User: What is the target, and where does the minibinder sit?

Target sequence: METVSNSHHYFFNLPYKARIGIDIIRISRIKKAVDRSGKTFLRKVYTDRELELGTDVEHLAMRFAGKEAVFKALRITWEGDMGMKDIEILRGEYGEPVVILHGKIKEIASRLKVADIALSLSYDLDYAVACAIVLYTHNTEQDLV

Starting binder: MYLSFFKLFFNFYERFLDKLDERDDDDDEDDDELERIFRELVEADDSPTDRQRRQLVRAFKDFRN

Predicted structure:
């Protein structure tokens, strides 16, 4: 027979550490980059799958802020061979953002024991904002800080 | 500070694009000349460290490829 106390301890006893990243960017800045740099900007910042979701500037700006927020939450130092495409933001079944890591960033996240990444995106007026939470399993032998 | 490397790069890339708009329509953009323009913008700004300046120029080369 189970006791009630076990179910409540599950959330507070989980061996996770969380870090947050937030970013905001003006949508007009993304529009200018697209207008001036065209396919170069789009192809270097966004994956083909992201571009298939649409290229309206509001969503491009939200994904840009999302990639930035995730990168900040990971708290890693930029190294060569890292690009914004390595943080891919797609849609789940209900339209929610889903983060997929690639390349060097994926390798580092695995080493840091990243267990999950949650992302929320929004825009209003000329601003796109993103908030990311990265969950790590803690108790690694290496300092995460 | 709290500026991630990606945002730092984008800020300089914007300024680079502004510099290109000041020039006549470029018929023939030499990669070495474009890199020099970007490097000048980065070197003139006091906010990046010397390490960040090198990283920014490397990122610019990759961004253009």
């Amino acid at each position: 027979m189970e006791t009630v106390s076990n179910s409540h301890h599950y959330f507070f006893n989980l061996p996770y550490k969380a870090r947050i990243g937030i970013d905001i960017i003006r949508i007009s800045r993304i529009k200018k980059a697209v207008d001036r740099s065209g396919k170069t900007f789009l192809r270097k910042v966004y994956t083909d799958r992201e571009l298939e979701l649409g290229t309206d500037v509001e969503h491009l700006a939200m994904r840009f802020a999302g990639k930035e927020a995730v990168f900040k939450a990971l708290r890693i130092t930029w190294e060569g061979d890292m690009g914004m495409k390595d943080i891919e933001i797609l849609r789940g079944e209900y339209g929610e953002p889903v983060v997929i890591l690639h390349g060097k960033i994926k390798e580092i996240a695995s080493r840091l024991k990243v267990a999950d990444i949650a992302l929320s995106l929004s825009y209003d007026l000329d601003y796109a904002v993103a908030c990311a939470i990265v969950l790590y399993t803690h108790n690694t032998e290496q300092d995460l800080v | 500070m709290y500026l991630s490397f990606f945002k730092l790069f984008f800020n300089f890339y914007e300024r680079f694009l502004d510099k290109l708009d000041e020039r006549d329509d470029d018929d023939d953009e030499d990669d070495d000349e474009l890199e020099r323009i970007f490097r000048e913008l980065v070197e003139a700004d006091d906010s990046p460290t010397d390490r960040q300046r090198r990283q920014l120029v490397r990122a610019f080369k990759d961004f253009r490829n």

Model: It is a holo-[acyl-carrier-protein] synthase from the TACK group of archaea. Its largely helical site offers hydrophobic residues such as Phe41, Phe64, Phe71 and Trp78, bordered by charged ones including Asp23, Arg29, Arg36 and Glu68. The binder meets it mainly with its first and third helices. Every structure and binding effect here is a computed prediction, not a measurement.

User: Taking the starting binder as the reference, what does N65Q do?

Model: The binder's terminal Asn65 hydrogen-bonds through its backbone to target Lys44. The replacement is computed to be neutral, so the reference stays. Gln65 only grazes Lys44, while binder Tyr2 gains contact with target Lys72.

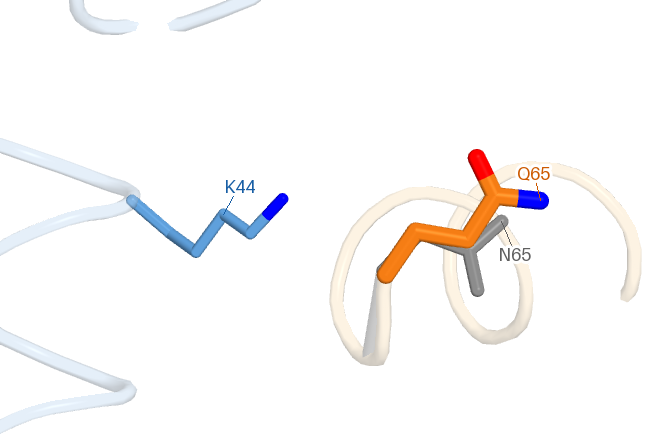
N65Q beside target Lys44, with the old side chain gray, the new one orange and target residues blue. Dashes in these pictures mark polar contacts in a single prediction; the text counts only contacts that most of the models share.

User: What about S4T/R64M?

Model: Binder Ser4, in a loop, hydrogen-bonds to target Glu68 and rests against Phe71 and Lys72; binder Arg64 has no lasting contact. The pair is predicted to stabilize the complex and becomes the reference. Thr4 keeps those contacts, Met64 stays uninvolved, and binder Phe10 reaches target Ile30. Threonine's extra methyl may fit more snugly, but neither replacement is isolated.

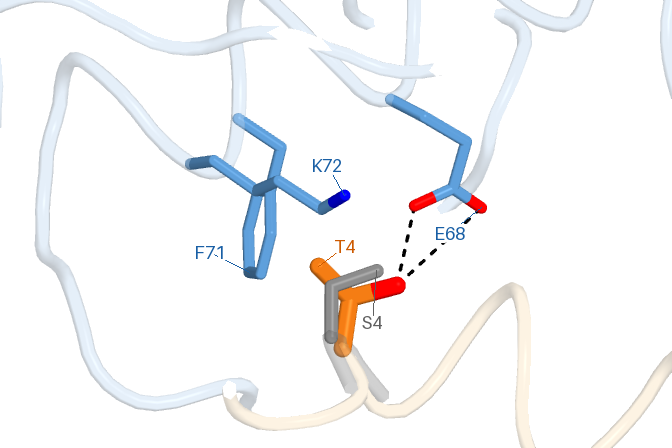
S4T with target Glu68, Phe71 and Lys72.

User: And F10L/E14Q?

Model: In the first helix, Phe10 nestles among target Ile25, Arg29, Ile30, Ala33, Phe41 and Phe64, and Glu14 forms a salt bridge with Arg29. This variant is computed to be strongly unfavorable, with no reliable placement of the binder. Leucine may underfill the pocket, and glutamine lacks the charge; either could matter.

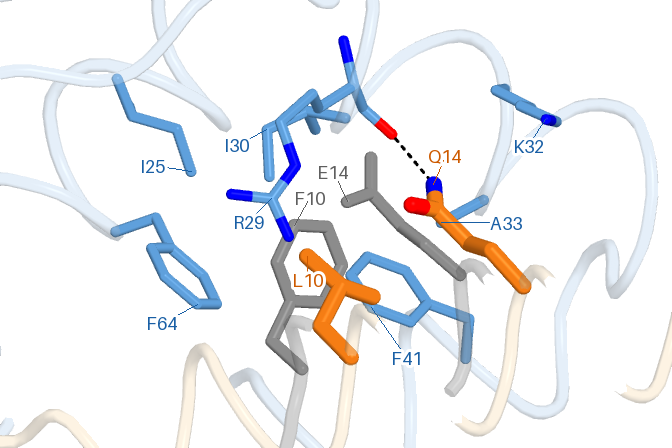
F10L/E14Q near target Ile25, Arg29, Ile30, Ala33, Phe41 and Phe64.

User: How does F10W/Y13W fare?

Model: Phe10 occupies that pocket, and binder Tyr13 touches and hydrogen-bonds to target Ser37. Together the replacements are predicted to destabilize the complex. Trp13 keeps the hydrogen bond, but Trp10 loses target Ile25, Ile30 and Phe64, and binder Phe6 loses target Met82 and Gly83. The larger rings may prevent the helix from seating fully.

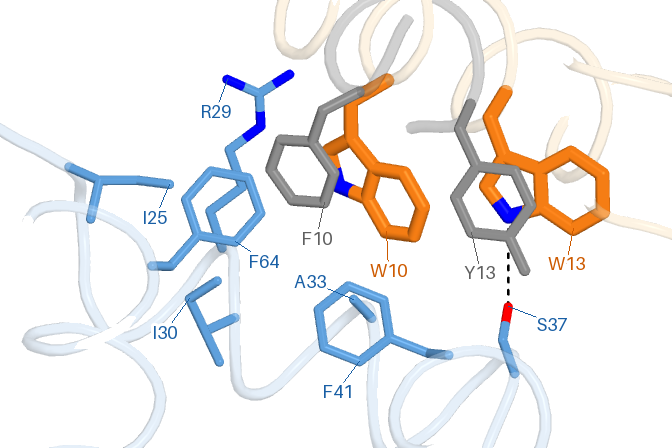
F10W/Y13W with target Ile25, Ile30, Ser37, Phe41 and Phe64.

User: What happens with E33Q/R53K?

Model: Binder Glu33 and Arg53, in the second and third helices, make no persistent target contact. Predicted stability is essentially unchanged, and the reference stands. The new side chains also stay off the interface, which probably explains it.

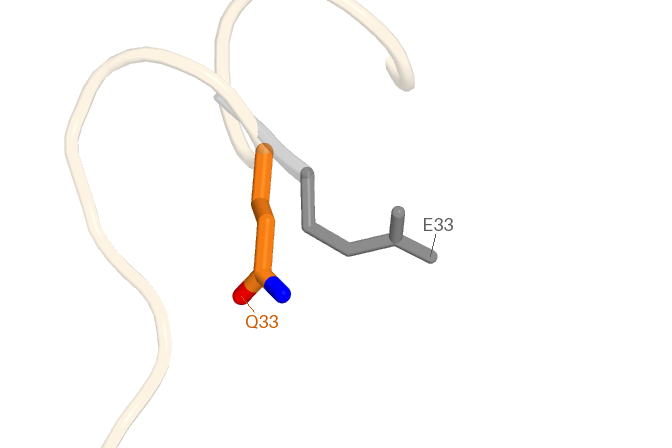
E33Q, with no target residue near enough to draw.

User: And F6L/E14P?

Model: Binder Phe6 lies against target Phe71, Trp78, Met82, Gly83 and Met84, while Glu14 pairs with Arg29. The variant is predicted to destabilize the complex severely, leaving its arrangement uncertain. Leucine offers less surface, and proline both removes the charge and tends to disrupt helices, though their shares cannot be separated.

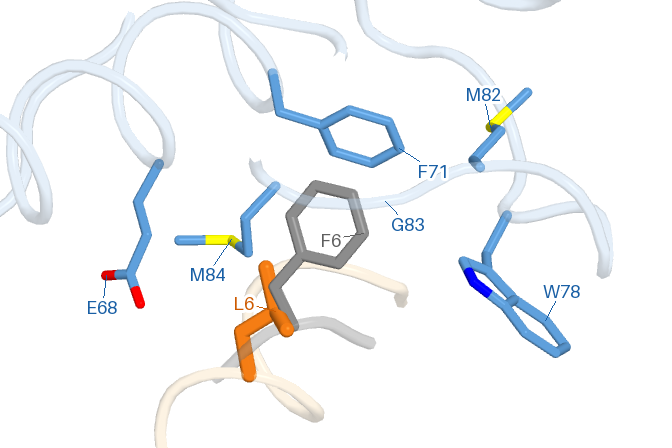
F6L with target Phe71, Trp78, Met82, Gly83 and Met84.

User: What does K7D/F10S do?

Model: Binder Lys7 forms a salt bridge with target Asp23 and a backbone hydrogen bond with Glu68; Phe10 fills its pocket. The computed effect is highly unfavorable, and no dependable binding geometry emerges. Aspartate would probably repel those acidic neighbors, and serine would leave the pocket largely empty.

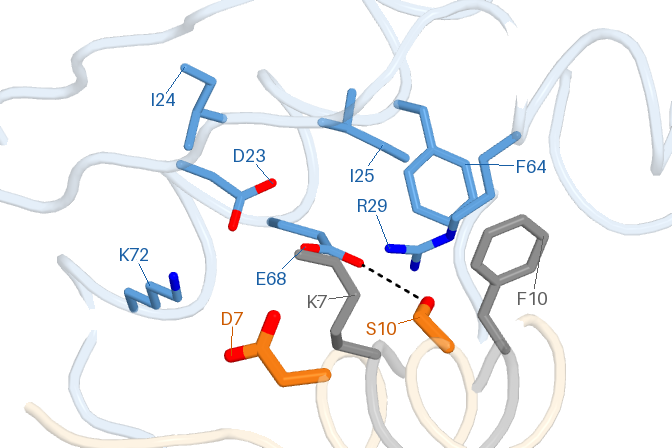
K7D/F10S near target Asp23, Ile25, Phe64 and Glu68.

User: How about N11H/E14Q?

Model: Binder Asn11 and Glu14 both hold target Arg29, by hydrogen bond and salt bridge respectively. Replacing them is predicted to destabilize the complex greatly, and the binder cannot be positioned with certainty. With the phenylalanines intact, this suggests that the polar grip on Arg29 matters too.

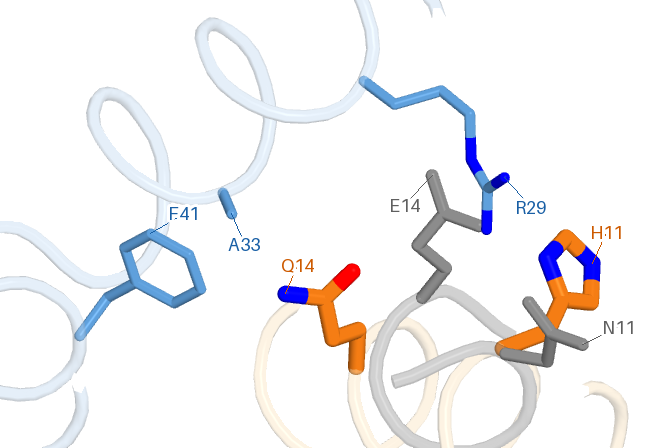
N11H/E14Q laid onto the reference pose, with target Arg29, Ala33 and Phe41.

User: What about F63Y?

Model: Binder Phe63, in the third helix, sits against target Thr40, Phe41, Lys44 and Val45. This single replacement is computed to be very unfavorable. Tyr63 loses Phe41 and Val45, and binder Phe10 loses target Ile30. The added hydroxyl probably suits this hydrophobic recess poorly and displaces the ring.

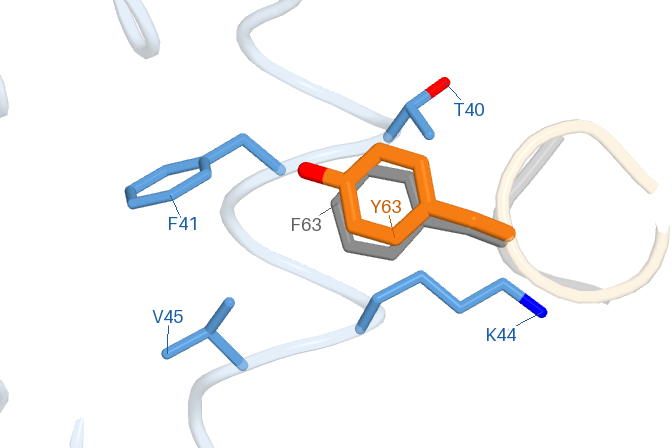
F63Y with target Thr40, Phe41, Lys44 and Val45.

User: And E14S/F63M?

Model: Glu14 pairs with target Arg29, and Phe63 fills that recess. A large destabilization is predicted, with no trustworthy docked arrangement. Serine cannot form the salt bridge, and flexible methionine may substitute poorly for a flat ring; either or both could be responsible.

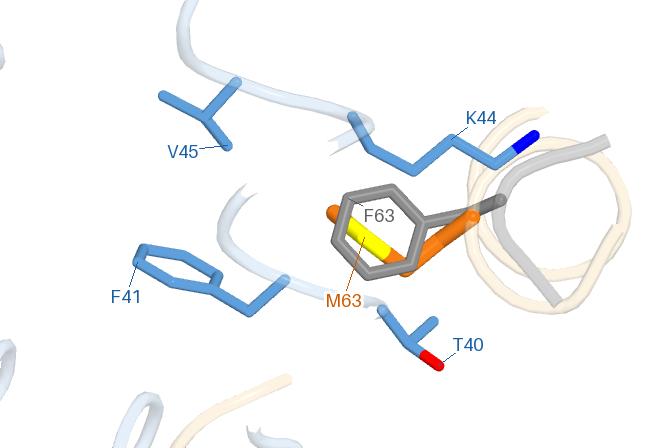
F63M with target Thr40, Phe41, Lys44 and Val45.

User: What does K7R do?

Model: Lys7 pairs with target Asp23 and touches Glu68. Arginine is computed to be favorable, and this variant becomes the reference. Arg7 forms salt bridges with both acids and leans on target Ile25. Its broad guanidinium group apparently gains enough to outweigh the nearby positive charge of target Arg29.

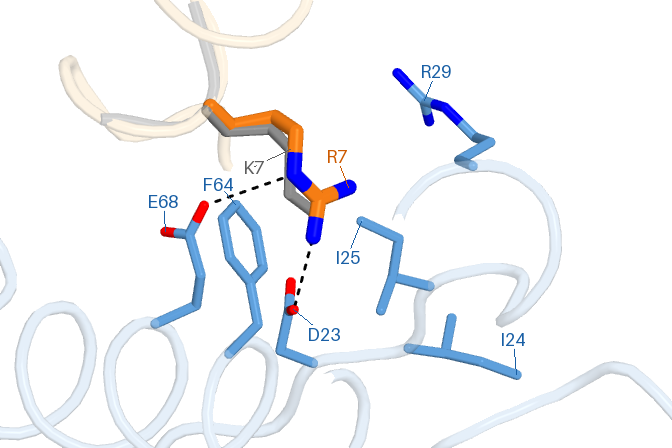
K7R with target Asp23, Ile25, Arg29 and Glu68.

User: How does D62Q fare?

Model: Binder Asp62 hydrogen-bonds through its backbone to target Lys44. The predicted effect is negligible, so the reference is kept. Gln62 preserves that bond and adds one to the backbone of target Gly80, evidently without much benefit.

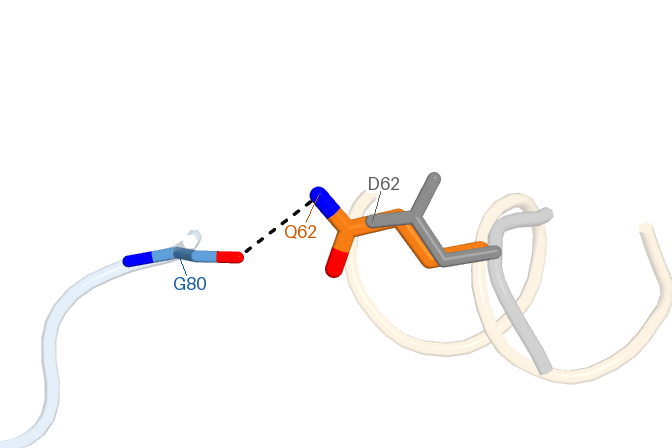
D62Q beside target Gly80.

User: And D21A?

Model: Binder Asp21, in the first helix, forms a salt bridge with target Arg36. Removing it is computed to be neutral, and the reference holds. Ala21 hardly reaches Arg36; binder Glu14 gains a bridge to target Lys32, while Arg7 loses its bridge to Glu68. Asp21 seems dispensable, perhaps because binder Asp18 also pairs with Arg36.

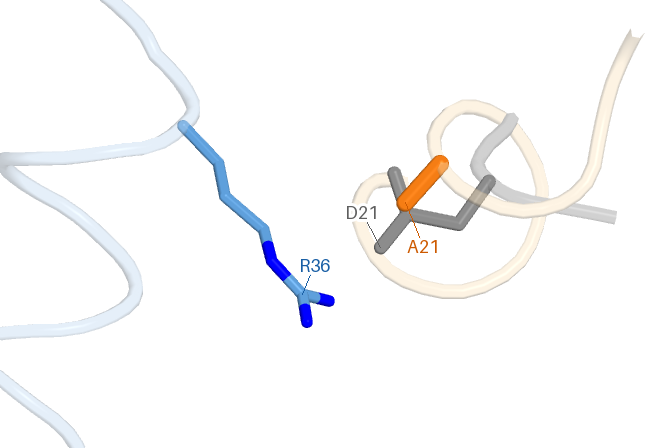
D21A beside target Arg36.

User: What about D21A/L34K?

Model: Asp21 pairs with target Arg36, whereas binder Leu34, in the second helix, has no regular target contact. This combination is predicted to stabilize the complex, making it the reference. Ala21 rests against Arg36, binder Glu14 and Leu17 gain target Lys32 and Ala33 respectively, and Tyr13 loses its hydrogen bond to Ser37. Since D21A alone is neutral, L34K seems to contribute, but Lys34 stays off the interface and the contacts do not explain how.

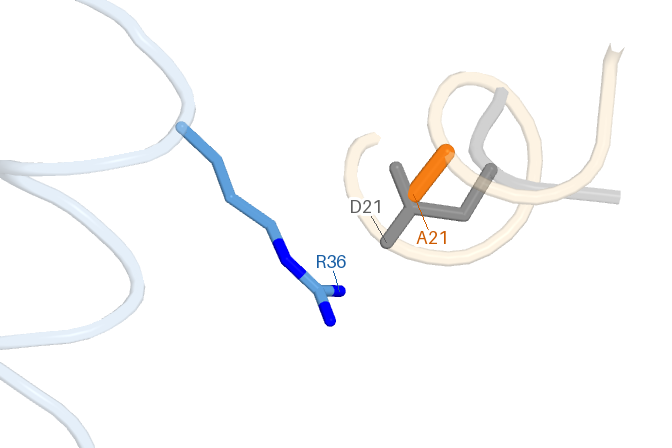
D21A beside target Arg36.

User: And L3I/D62Q?

Model: Binder Leu3, in a loop, makes no consistent contact, and Asp62 has its backbone bond to target Lys44. Computed stability stays about level, as does the choice of reference. Ile3 remains uninvolved and Gln62 keeps the bond, which presumably depends little on the side chain.

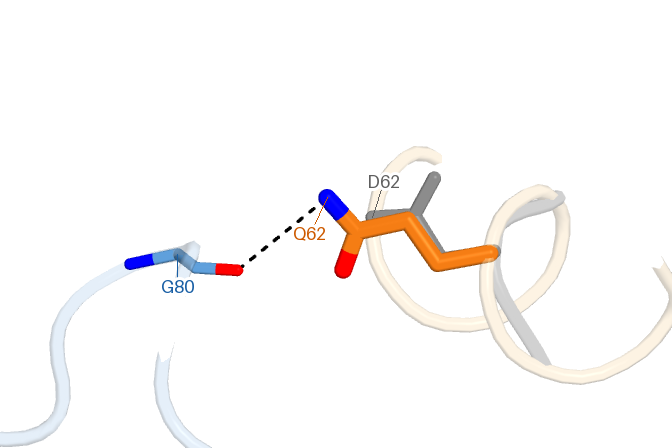
D62Q near target Gly80.

User: What happens with F6D/F63Y?

Model: Phe6 covers the target patch around Phe71 and Trp78, and Phe63 the recess by Val45. The pair is predicted to destabilize the complex sharply. Asp6 retains only Met84 and sits near the like-charged Glu68, Tyr63 loses Val45, and binder Arg7 loses its bonds to Glu68. F63Y is already unfavorable alone; charge in a hydrophobic patch plausibly adds to the harm.

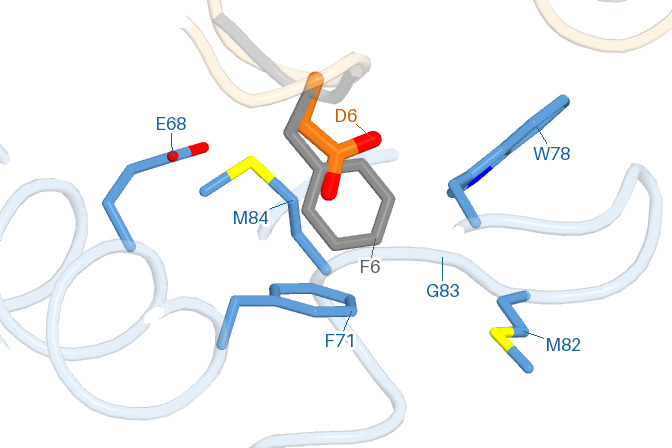
F6D with target Glu68, Phe71, Trp78 and Met84.

User: Which design comes out best overall?

Model: The one carrying S4T/K7R/D21A/L34K/R64M. It is computed to be far more favorable than the start, and its interface is predicted with confidence.

Final binder: MYLTFFRLFFNFYERFLDKLAERDDDDDEDDDEKERIFRELVEADDSPTDRQRRQLVRAFKDFMN

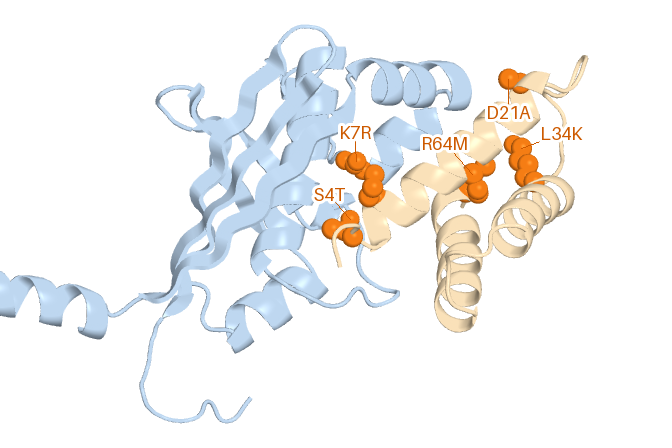
The final complex, with the target pale blue, the binder pale orange and the side chains that differ from the start as orange spheres.

User: So what does this target want from a binder?

Model: The predictions favor phenylalanine at binder positions 6, 10 and 63, filling the hydrophobic spots near target Trp78, Phe64 and Val45. The evidence is cleanest at 63, since the others change only in pairs. Around them, the predictions favor Arg7 between target Asp23 and Glu68, Asn11 and Glu14 facing target Arg29, and a small hydroxyl side chain at 4 beside Glu68.

Binder positions 21, 62 and 65 tolerate the replacements tried. The predictions argue against resizing the anchoring rings or making them polar, placing acids at 6 or 7, and removing the negative charge at 14.